# Mutating a minibinder against a Dictyobacter carrier domain

The starting design was a 93-residue minibinder that lay with helices 4 and 5 against its target, a carrier domain-containing protein from Dictyobacter (possibly just one domain of it).

Target sequence: MQQTQTVSQLHYSFSVQDIQQILIDLVSAELNLKGIQGRHNFFDLGCKSLTIRTLQMQLQQQLNCTIPIITFYMHPTIEMLAQHLYRQP

Starting binder: SESKFAFLFDFSDESVKKLINLLKEKGLEDLAEKAQSEIKKAIKERNKKALEEALEKFVDRIFFELGFSFSPELIKALSSFVQYVMKVFEKLQ

Structure prediction before any mutation:
């Protein structure tokens, strides 16, 4: 049975470290890069418009929540985005 | 009086100037001008939610207008602009 979550319930299912590792894995796979760390900025790594949309869709699927596209632009490093998503009420 | 390039609170900031130039190259200056009204109002009113909504609309409209012609350079300029606007807002708190 698939678990349904709101953003306020992310704290039950995922630590900030979990979210950060998910993001590292997604970004590494999408860009075919190694050595990606939390401090890295998506847009410095060479993301294109389709890249950001793909990351949004994949992240929403893994976290089972809705993430507005602007969130990536407001929190453009892996660690900033992970912390933001973890803190969402 | 403000010039067209001063529509976003500090037109001397490099992130603002770069974004405006890239949008001008794509024929989207009017989109930036429309967004300016909403962004300025949200900052003046200290309304973070309205600011986030205005920025989201701006970003979404740029994606809609440009589709796959959305360059990595424009994407980076857009992120820098969003970061700059949020910093301005936070300084006014």
């Amino acid at each position: 049975m698939q678990q349904t979550q709101t953003v306020s319930q992310l704290h039950y299912s995922f630590s900030v470290q979990d979210i950060q590792q998910i993001l590292i894995d997604l970004v590494s796979a999408e860009l075919n890069l190694k050595g990606i760390q939390g401090r890295h900025n998506f847009f410095d790594l060479g993301c294109k418009s389709l890249t950001i949309r793909t990351l949004q869709m994949q992240l929403q699927q893994q976290l089972n929540c809705t993430i507005p596209i602007i969130t990536f632009y407001m929190h453009p490093t892996i660690e900033m985005l992970a912390q933001h998503l973890y803190r969402q009420p | 009086s403000e010039s067209k390039f001063a529509f976003l609170f500090d037109f001397s900031d490099e992130s603002v100037k770069k974004l405006i130039n890239l949008l001008k190259e794509k024929g989207l200056e009017d989109l930036a001008e429309k967004a300016q009204s909403e962004i300025k109002k949200a900052i003046k009113e200290r309304n973070k939610k309205a600011l986030e909504e205005a920025l989201e609309k701006f970003v979404d409209r740029i994606f809609f207008e440009l589709g796959f012609s959305f360059s990595p350079e424009l994407i980076k300029a857009l992120s820098s602009f969003v970061q700059y606007v949020m910093k301005v807002f936070e300084k006014l708190q």

Binder helix 4 rested on the target's Ile70, Tyr73 and Met74 and formed a salt bridge with its Arg53. Helix 5 shared that nonpolar patch and extended to the target's Phe43, Asp44 and Lys48. Every structure and binding change described here was predicted by computer rather than measured. Each variant was made from, and compared with, the working design, meaning the best one up to that point.

## L55D

L55D was computed to be unfavorable. Leu55, on binder helix 4, had leaned on the target's Ile70, and with aspartate the complex had no reliable placement. A short, charged side chain is probably a poor partner for isoleucine.

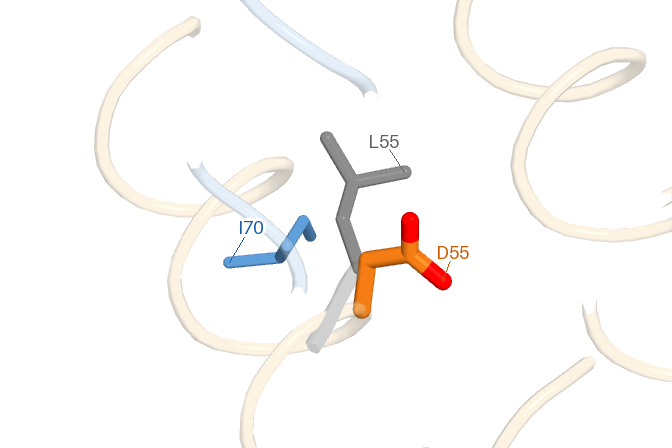
L55D beside target Ile70, with the old side chain in gray, the new one in orange and target residues in blue. Each close-up shows one of several predicted models, with close polar atoms joined by dashes; the description keeps to bonds found in a majority of the models.

## L55G, D60E and L78F

With L55G, D60E and L78F, the modelled interface deteriorated. Glycine removed the side chain facing target Ile70, glutamate lengthened the acid paired with target Arg53, and phenylalanine added bulk by target Tyr73. No trustworthy pose emerged to tell these effects apart.

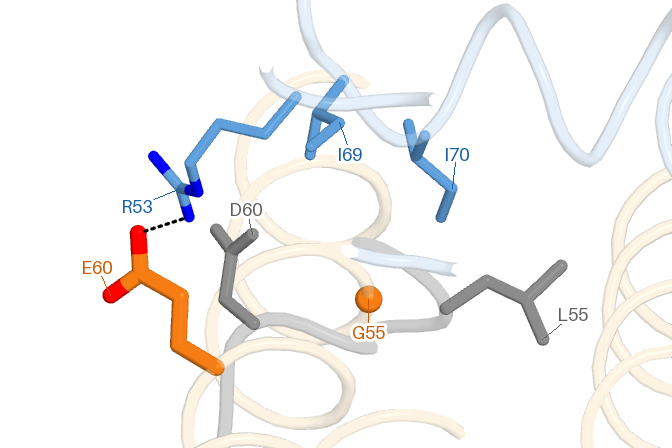
D60E and L55G with target Arg53, Ile69 and Ile70.

## V59Q and G67S

V59Q plus G67S was expected to hurt. Binder Val59 had sat against the target's Ile70 and Tyr73, while Gly67, in a loop, only grazed its Ser49. The new pose was uncertain, but a polar amide on that greasy patch is a plausible cause.

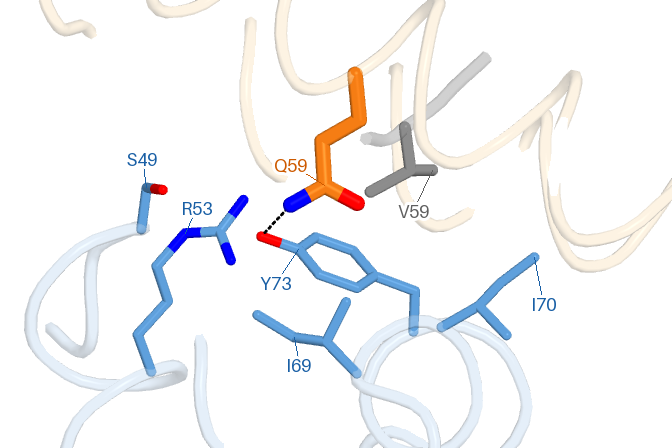
V59Q among target Ser49, Arg53, Ile69, Ile70 and Tyr73.

## P72S and K76Q

The pair P72S and K76Q came out unfavorable in the prediction. On binder helix 5, Pro72 had just brushed target Cys47, and Lys76 had formed a salt bridge with target Asp44. Neutral glutamine cannot keep that charge pairing, which may explain why no clear pose was found.

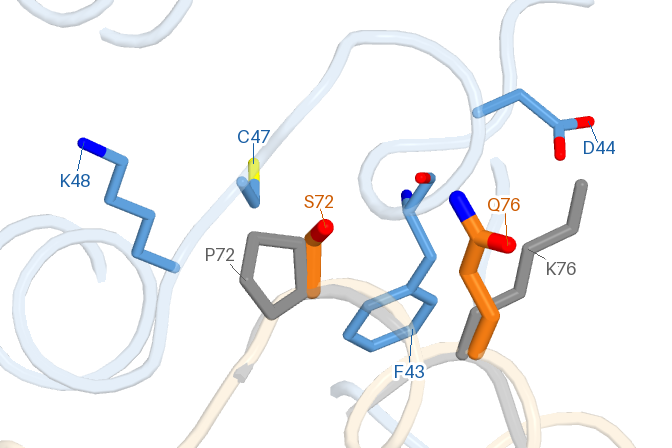
K76Q and P72S, overlaid on the earlier pose, near target Phe43, Asp44, Cys47 and Lys48.

## D60Y, F63P and V82Y

D60Y, F63P and V82Y together were expected to hurt. The binder gave up its acid facing target Arg53, and a helix-disrupting proline replaced the ring against target Tyr73. Tyrosine may also have crowded the spot where Val82 met the target's Ile70, Tyr73 and Met74. The pose was too uncertain to single out a cause.

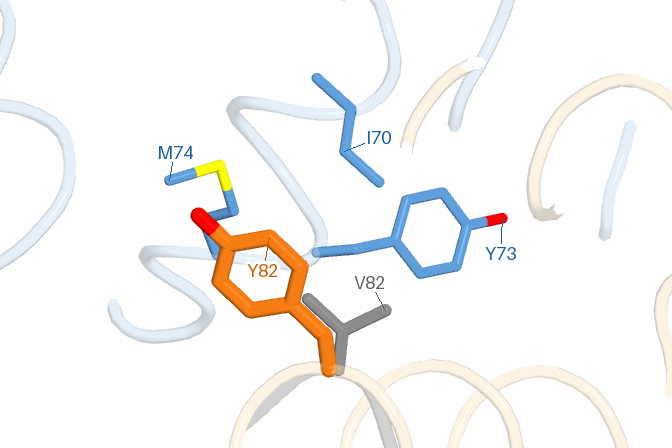
V82Y, overlaid on the earlier pose, with target Ile70, Tyr73 and Met74.

## L55Y, F63Y and I75T

The modelled interface worsened with L55Y, F63Y and I75T. The tyrosines added size and hydroxyl groups opposite the target's Ile70 and Tyr73. Threonine offered less nonpolar surface where binder Ile75 had touched target Phe43, Lys48 and Ser49. Again, the binder had no dependable position.

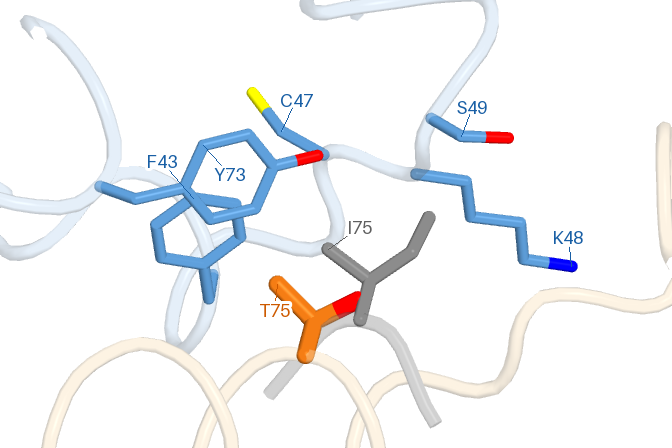
I75T near target Phe43, Cys47, Lys48, Ser49 and Tyr73.

## F63E

F63E was computed to be strongly favorable, and it became the working design. On binder helix 4, Phe63 had rested on target Tyr73, whereas Glu63 hydrogen-bonded to target Ser49 and formed a salt bridge with target Arg53. A carboxylate evidently suited this polar edge better than a ring did.

Other contacts shifted too. Binder Ser79 gained a hydrogen bond to the backbone of target Tyr73, binder Gln83 reached target Met74, and binder Glu56 moved from target Ile70 to Ile69.

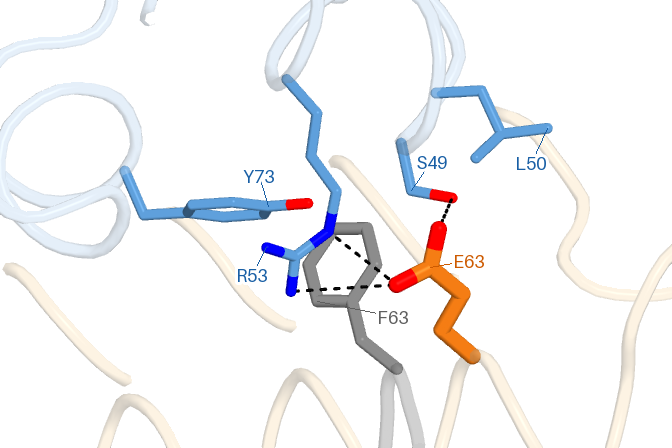
F63E with target Ser49, Leu50, Arg53 and Tyr73.

## E63M and M86Y

E63M with M86Y was expected to hurt badly. Binder Met63 touched the target's Ser49, Arg53 and Tyr73, but lost the hydrogen bond and salt bridge. Binder Tyr86 lay on target Met74, as Met86 had. The missing polar bonds are the likelier explanation.

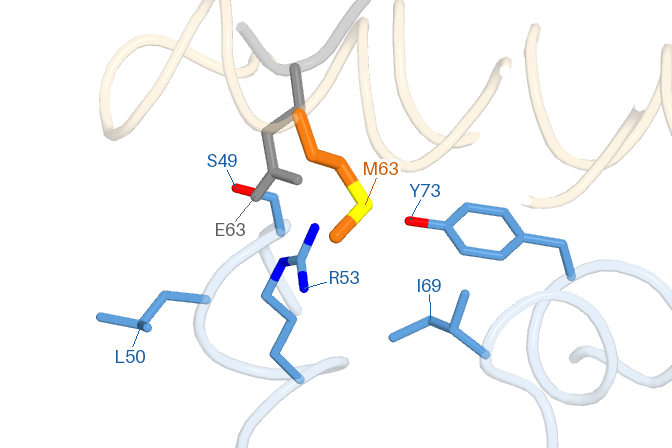
E63M with target Ser49, Leu50, Arg53, Ile69 and Tyr73.

## E52A, F70Y and S79R

With E52A, F70Y and S79R, the modelled interface deteriorated sharply. Binder Glu52 had touched target Ile70, and the loop residue Phe70 had touched target Ser49. Arginine put a long, charged chain where little Ser79 had fitted by target Phe43 and Tyr73. Crowding is possible, but there was no reliable pose to confirm it.

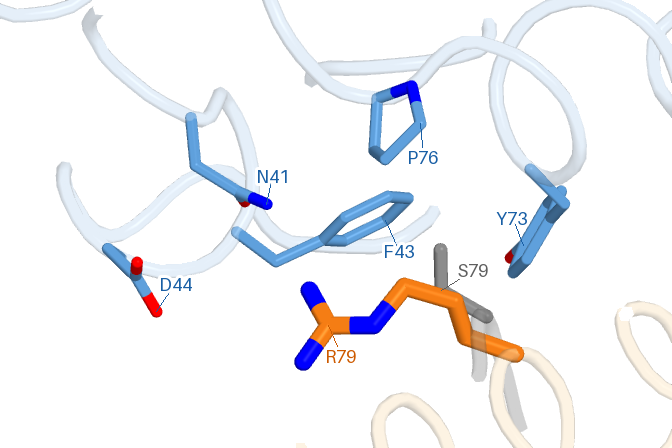
S79R near target Asn41, Phe43, Asp44, Tyr73 and Pro76.

## E63I and M86R

E63I and M86R were computed to be highly unfavorable, leaving the pose unresolved. Isoleucine could not reproduce glutamate's bonds to the target's Ser49 and Arg53, and arginine brought a charge next to its Met74. Either could have contributed.

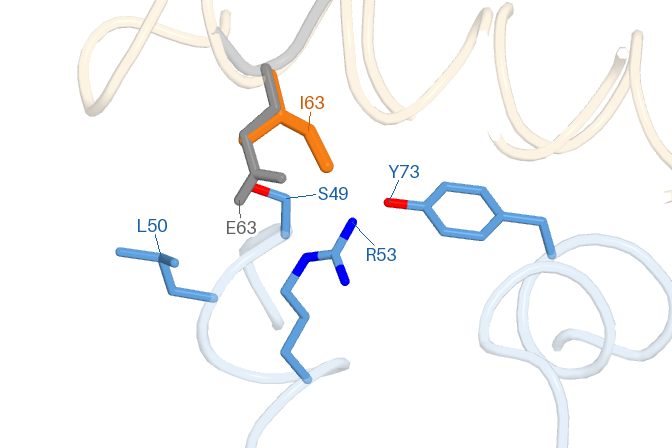
E63I, overlaid on the earlier pose, with target Ser49, Leu50, Arg53 and Tyr73.

## L55K and S79N

A large loss was predicted for L55K with S79N, and no convincing pose remained. Lysine replaced the leucine on target Ile70, and asparagine replaced the serine bonded to the backbone of target Tyr73. Like the earlier mutations of binder Leu55, this suggested that Ile70 prefers an aliphatic neighbor.

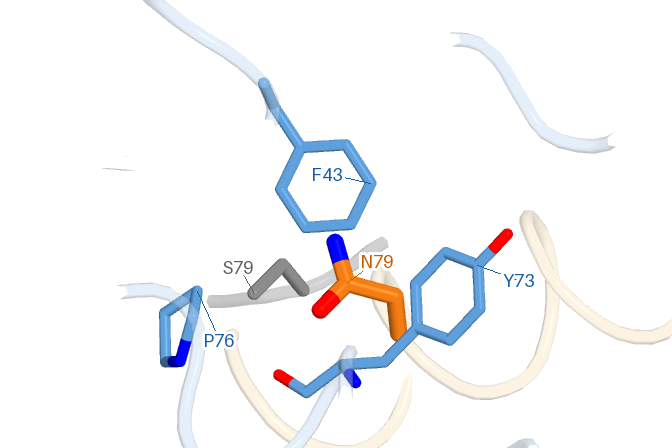
S79N near target Phe43, Tyr73 and Pro76.

## E56L and I75Y

The modelled interface improved with E56L and I75Y, and both were carried forward. Binder Leu56 covered the target's Ile69 and Ile70, where glutamate had reached only Ile69, a sensible match of nonpolar surfaces. Binder Tyr75 kept isoleucine's contacts with target Phe43 and Lys48. Neither mutation was tested alone.

Binder Phe70 and Leu78 lost their target contacts, and Glu63 lost its salt bridge to target Arg53, so that bridge was apparently dispensable.

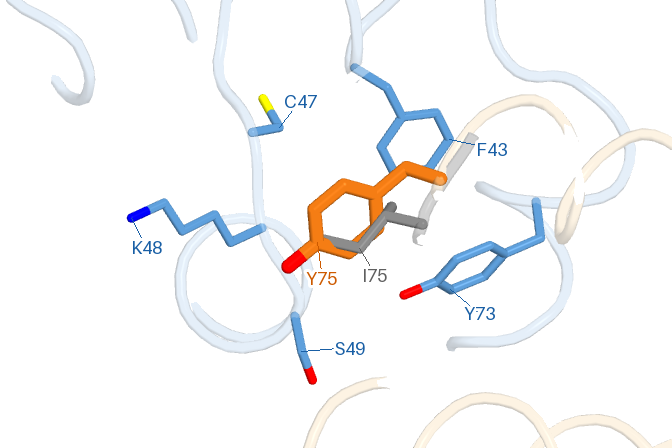
I75Y with target Phe43, Cys47, Lys48, Ser49 and Tyr73.

## S79L

S79L was computed to be roughly neutral and was not kept. The binder traded serine's hydrogen bond to the backbone of target Tyr73 for leucine's packing against target Phe43, Tyr73 and Pro76. Gains and losses here and nearby may have cancelled, so this position did not strictly need a small residue.

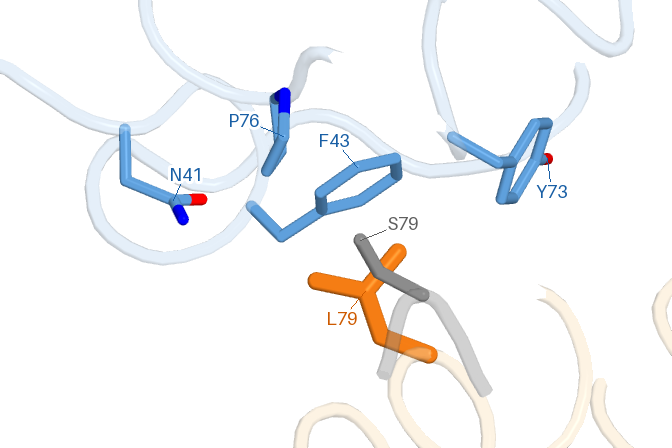
S79L with target Asn41, Phe43, Tyr73 and Pro76.

## V59I, F70L and Q83R

V59I, F70L and Q83R were expected to help, and all three entered the working design. Binder Ile59 stayed on target Tyr73, Arg83 stayed on target Met74, and position 70 still had no lasting contact. Binder Leu56 now also reached target Tyr73. Snugger packing around that ring is possible, but the contacts did not reveal which mutation mattered.

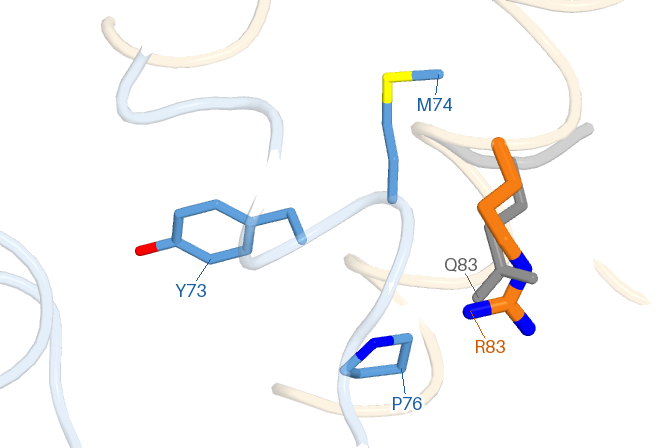
Q83R beside target Tyr73, Met74 and Pro76.

## E14P, L56Q and V82A

The combination of E14P, L56Q and V82A was computed to be unfavorable. Binder Gln56 kept target Ile69 and hydrogen-bonded to the backbone of Ile70, but lost leucine's packing on Ile70 and Tyr73. Binder Ala82 lost those same partners and merely skimmed target Met74. Thinner nonpolar cover probably mattered, although Pro14, away from the interface, could have disturbed binder helix 2.

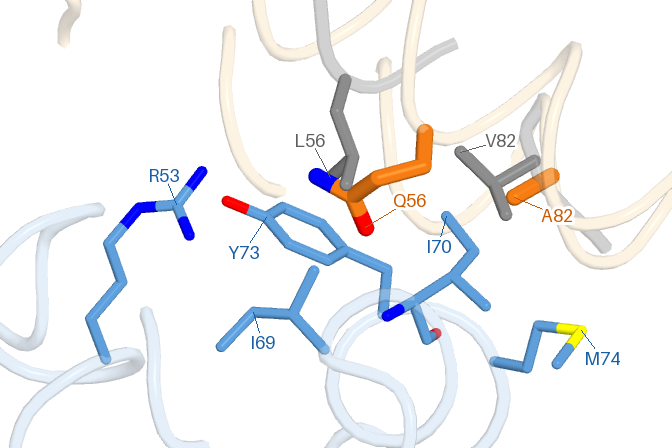
L56Q and V82A with target Arg53, Ile69, Ile70, Tyr73 and Met74.

## E52Y, E63M and K76R

E52Y, E63M and K76R made the modelled interface deteriorate greatly. Binder Tyr52 spread beyond target Ile70 to Pro68 and Met74, and Arg76 kept the salt bridge to target Asp44. Binder Met63, however, lost the hydrogen bonds to the side chain and backbone of target Ser49 and only grazed Tyr73. That loss seems the likeliest cause.

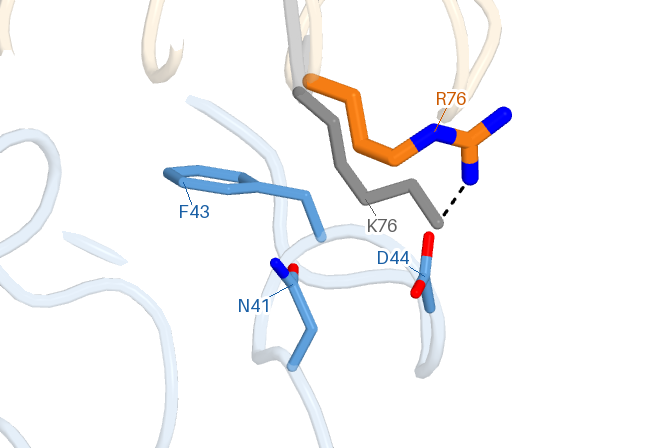
K76R with target Asn41, Phe43 and Asp44.

## E63Y, Y75V and S79A

E63Y, Y75V and S79A were expected to hurt severely, and the pose became unreliable. The binder lost the carboxylate facing target Ser49, the ring against target Phe43 and Lys48, and the hydroxyl facing the backbone of target Tyr73. Every replacement of Glu63 had now accompanied a large predicted loss, though always alongside other mutations.

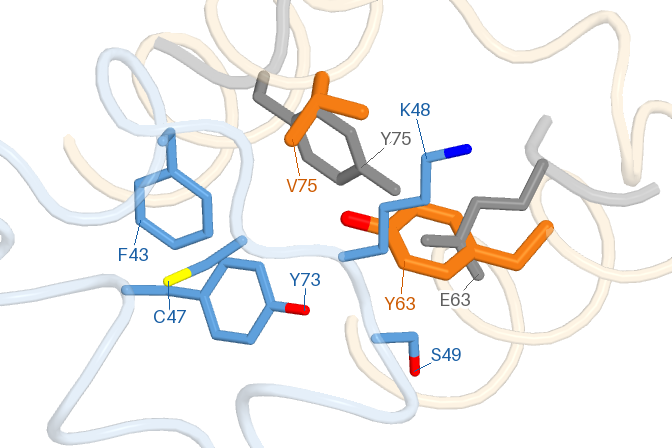
Y75V and E63Y near target Phe43, Cys47, Lys48, Ser49 and Tyr73.

## N47S and L56Q

N47S with L56Q was computed to be unfavorable. Binder position 47, in a loop, had no steady target contact either way. Binder Gln56 kept target Ile69 but again let go of Ile70 and Tyr73, strengthening the inference that leucine's packing mattered.

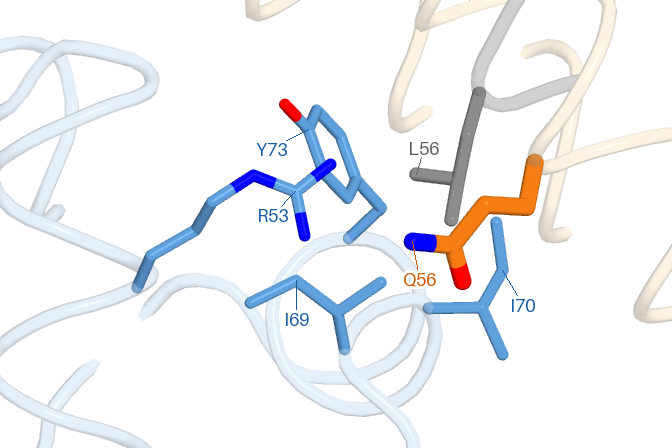
L56Q with target Arg53, Ile69, Ile70 and Tyr73.

## What the predictions favor on this target

The best design carried E56L, V59I, F63E, F70L, I75Y and Q83R. Its modelled interface was confidently placed and much better than the starting one.

Final binder: SESKFAFLFDFSDESVKKLINLLKEKGLEDLAEKAQSEIKKAIKERNKKALEEALLKFIDRIEFELGFSLSPELYKALSSFVRYVMKVFEKLQ

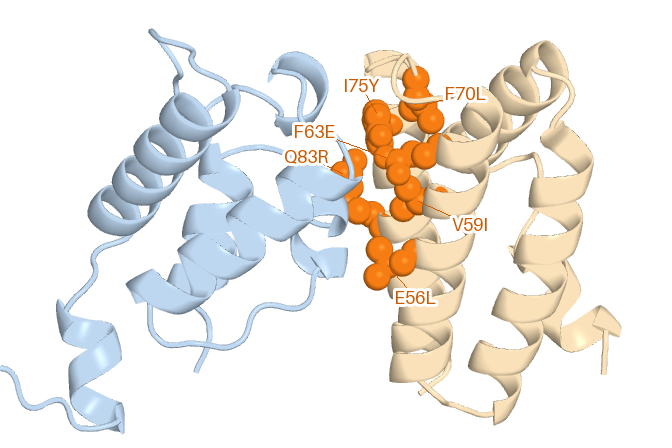
The final complex, with the target in pale blue, the binder in pale orange and the mutated side chains as orange spheres.

The predictions favor aliphatic side chains over the target's Ile69, Ile70 and Tyr73, supplied by binder Leu55, Leu56, Ile59 and Val82, with Arg83 and Met86 lying on target Met74. At the polar edge they favor glutamate at binder position 63, hydrogen-bonded to target Ser49, which gave the clearest isolated gain.

Along binder helix 5, they favor a large side chain at 75 against target Phe43 and Lys48, and probably a positive charge at 76 facing target Asp44. Serine and leucine served about equally at 79. The things to avoid, judging mostly from combined mutations, are charged, polar or undersized replacements within the aliphatic cluster and any loss of the carboxylate at 63.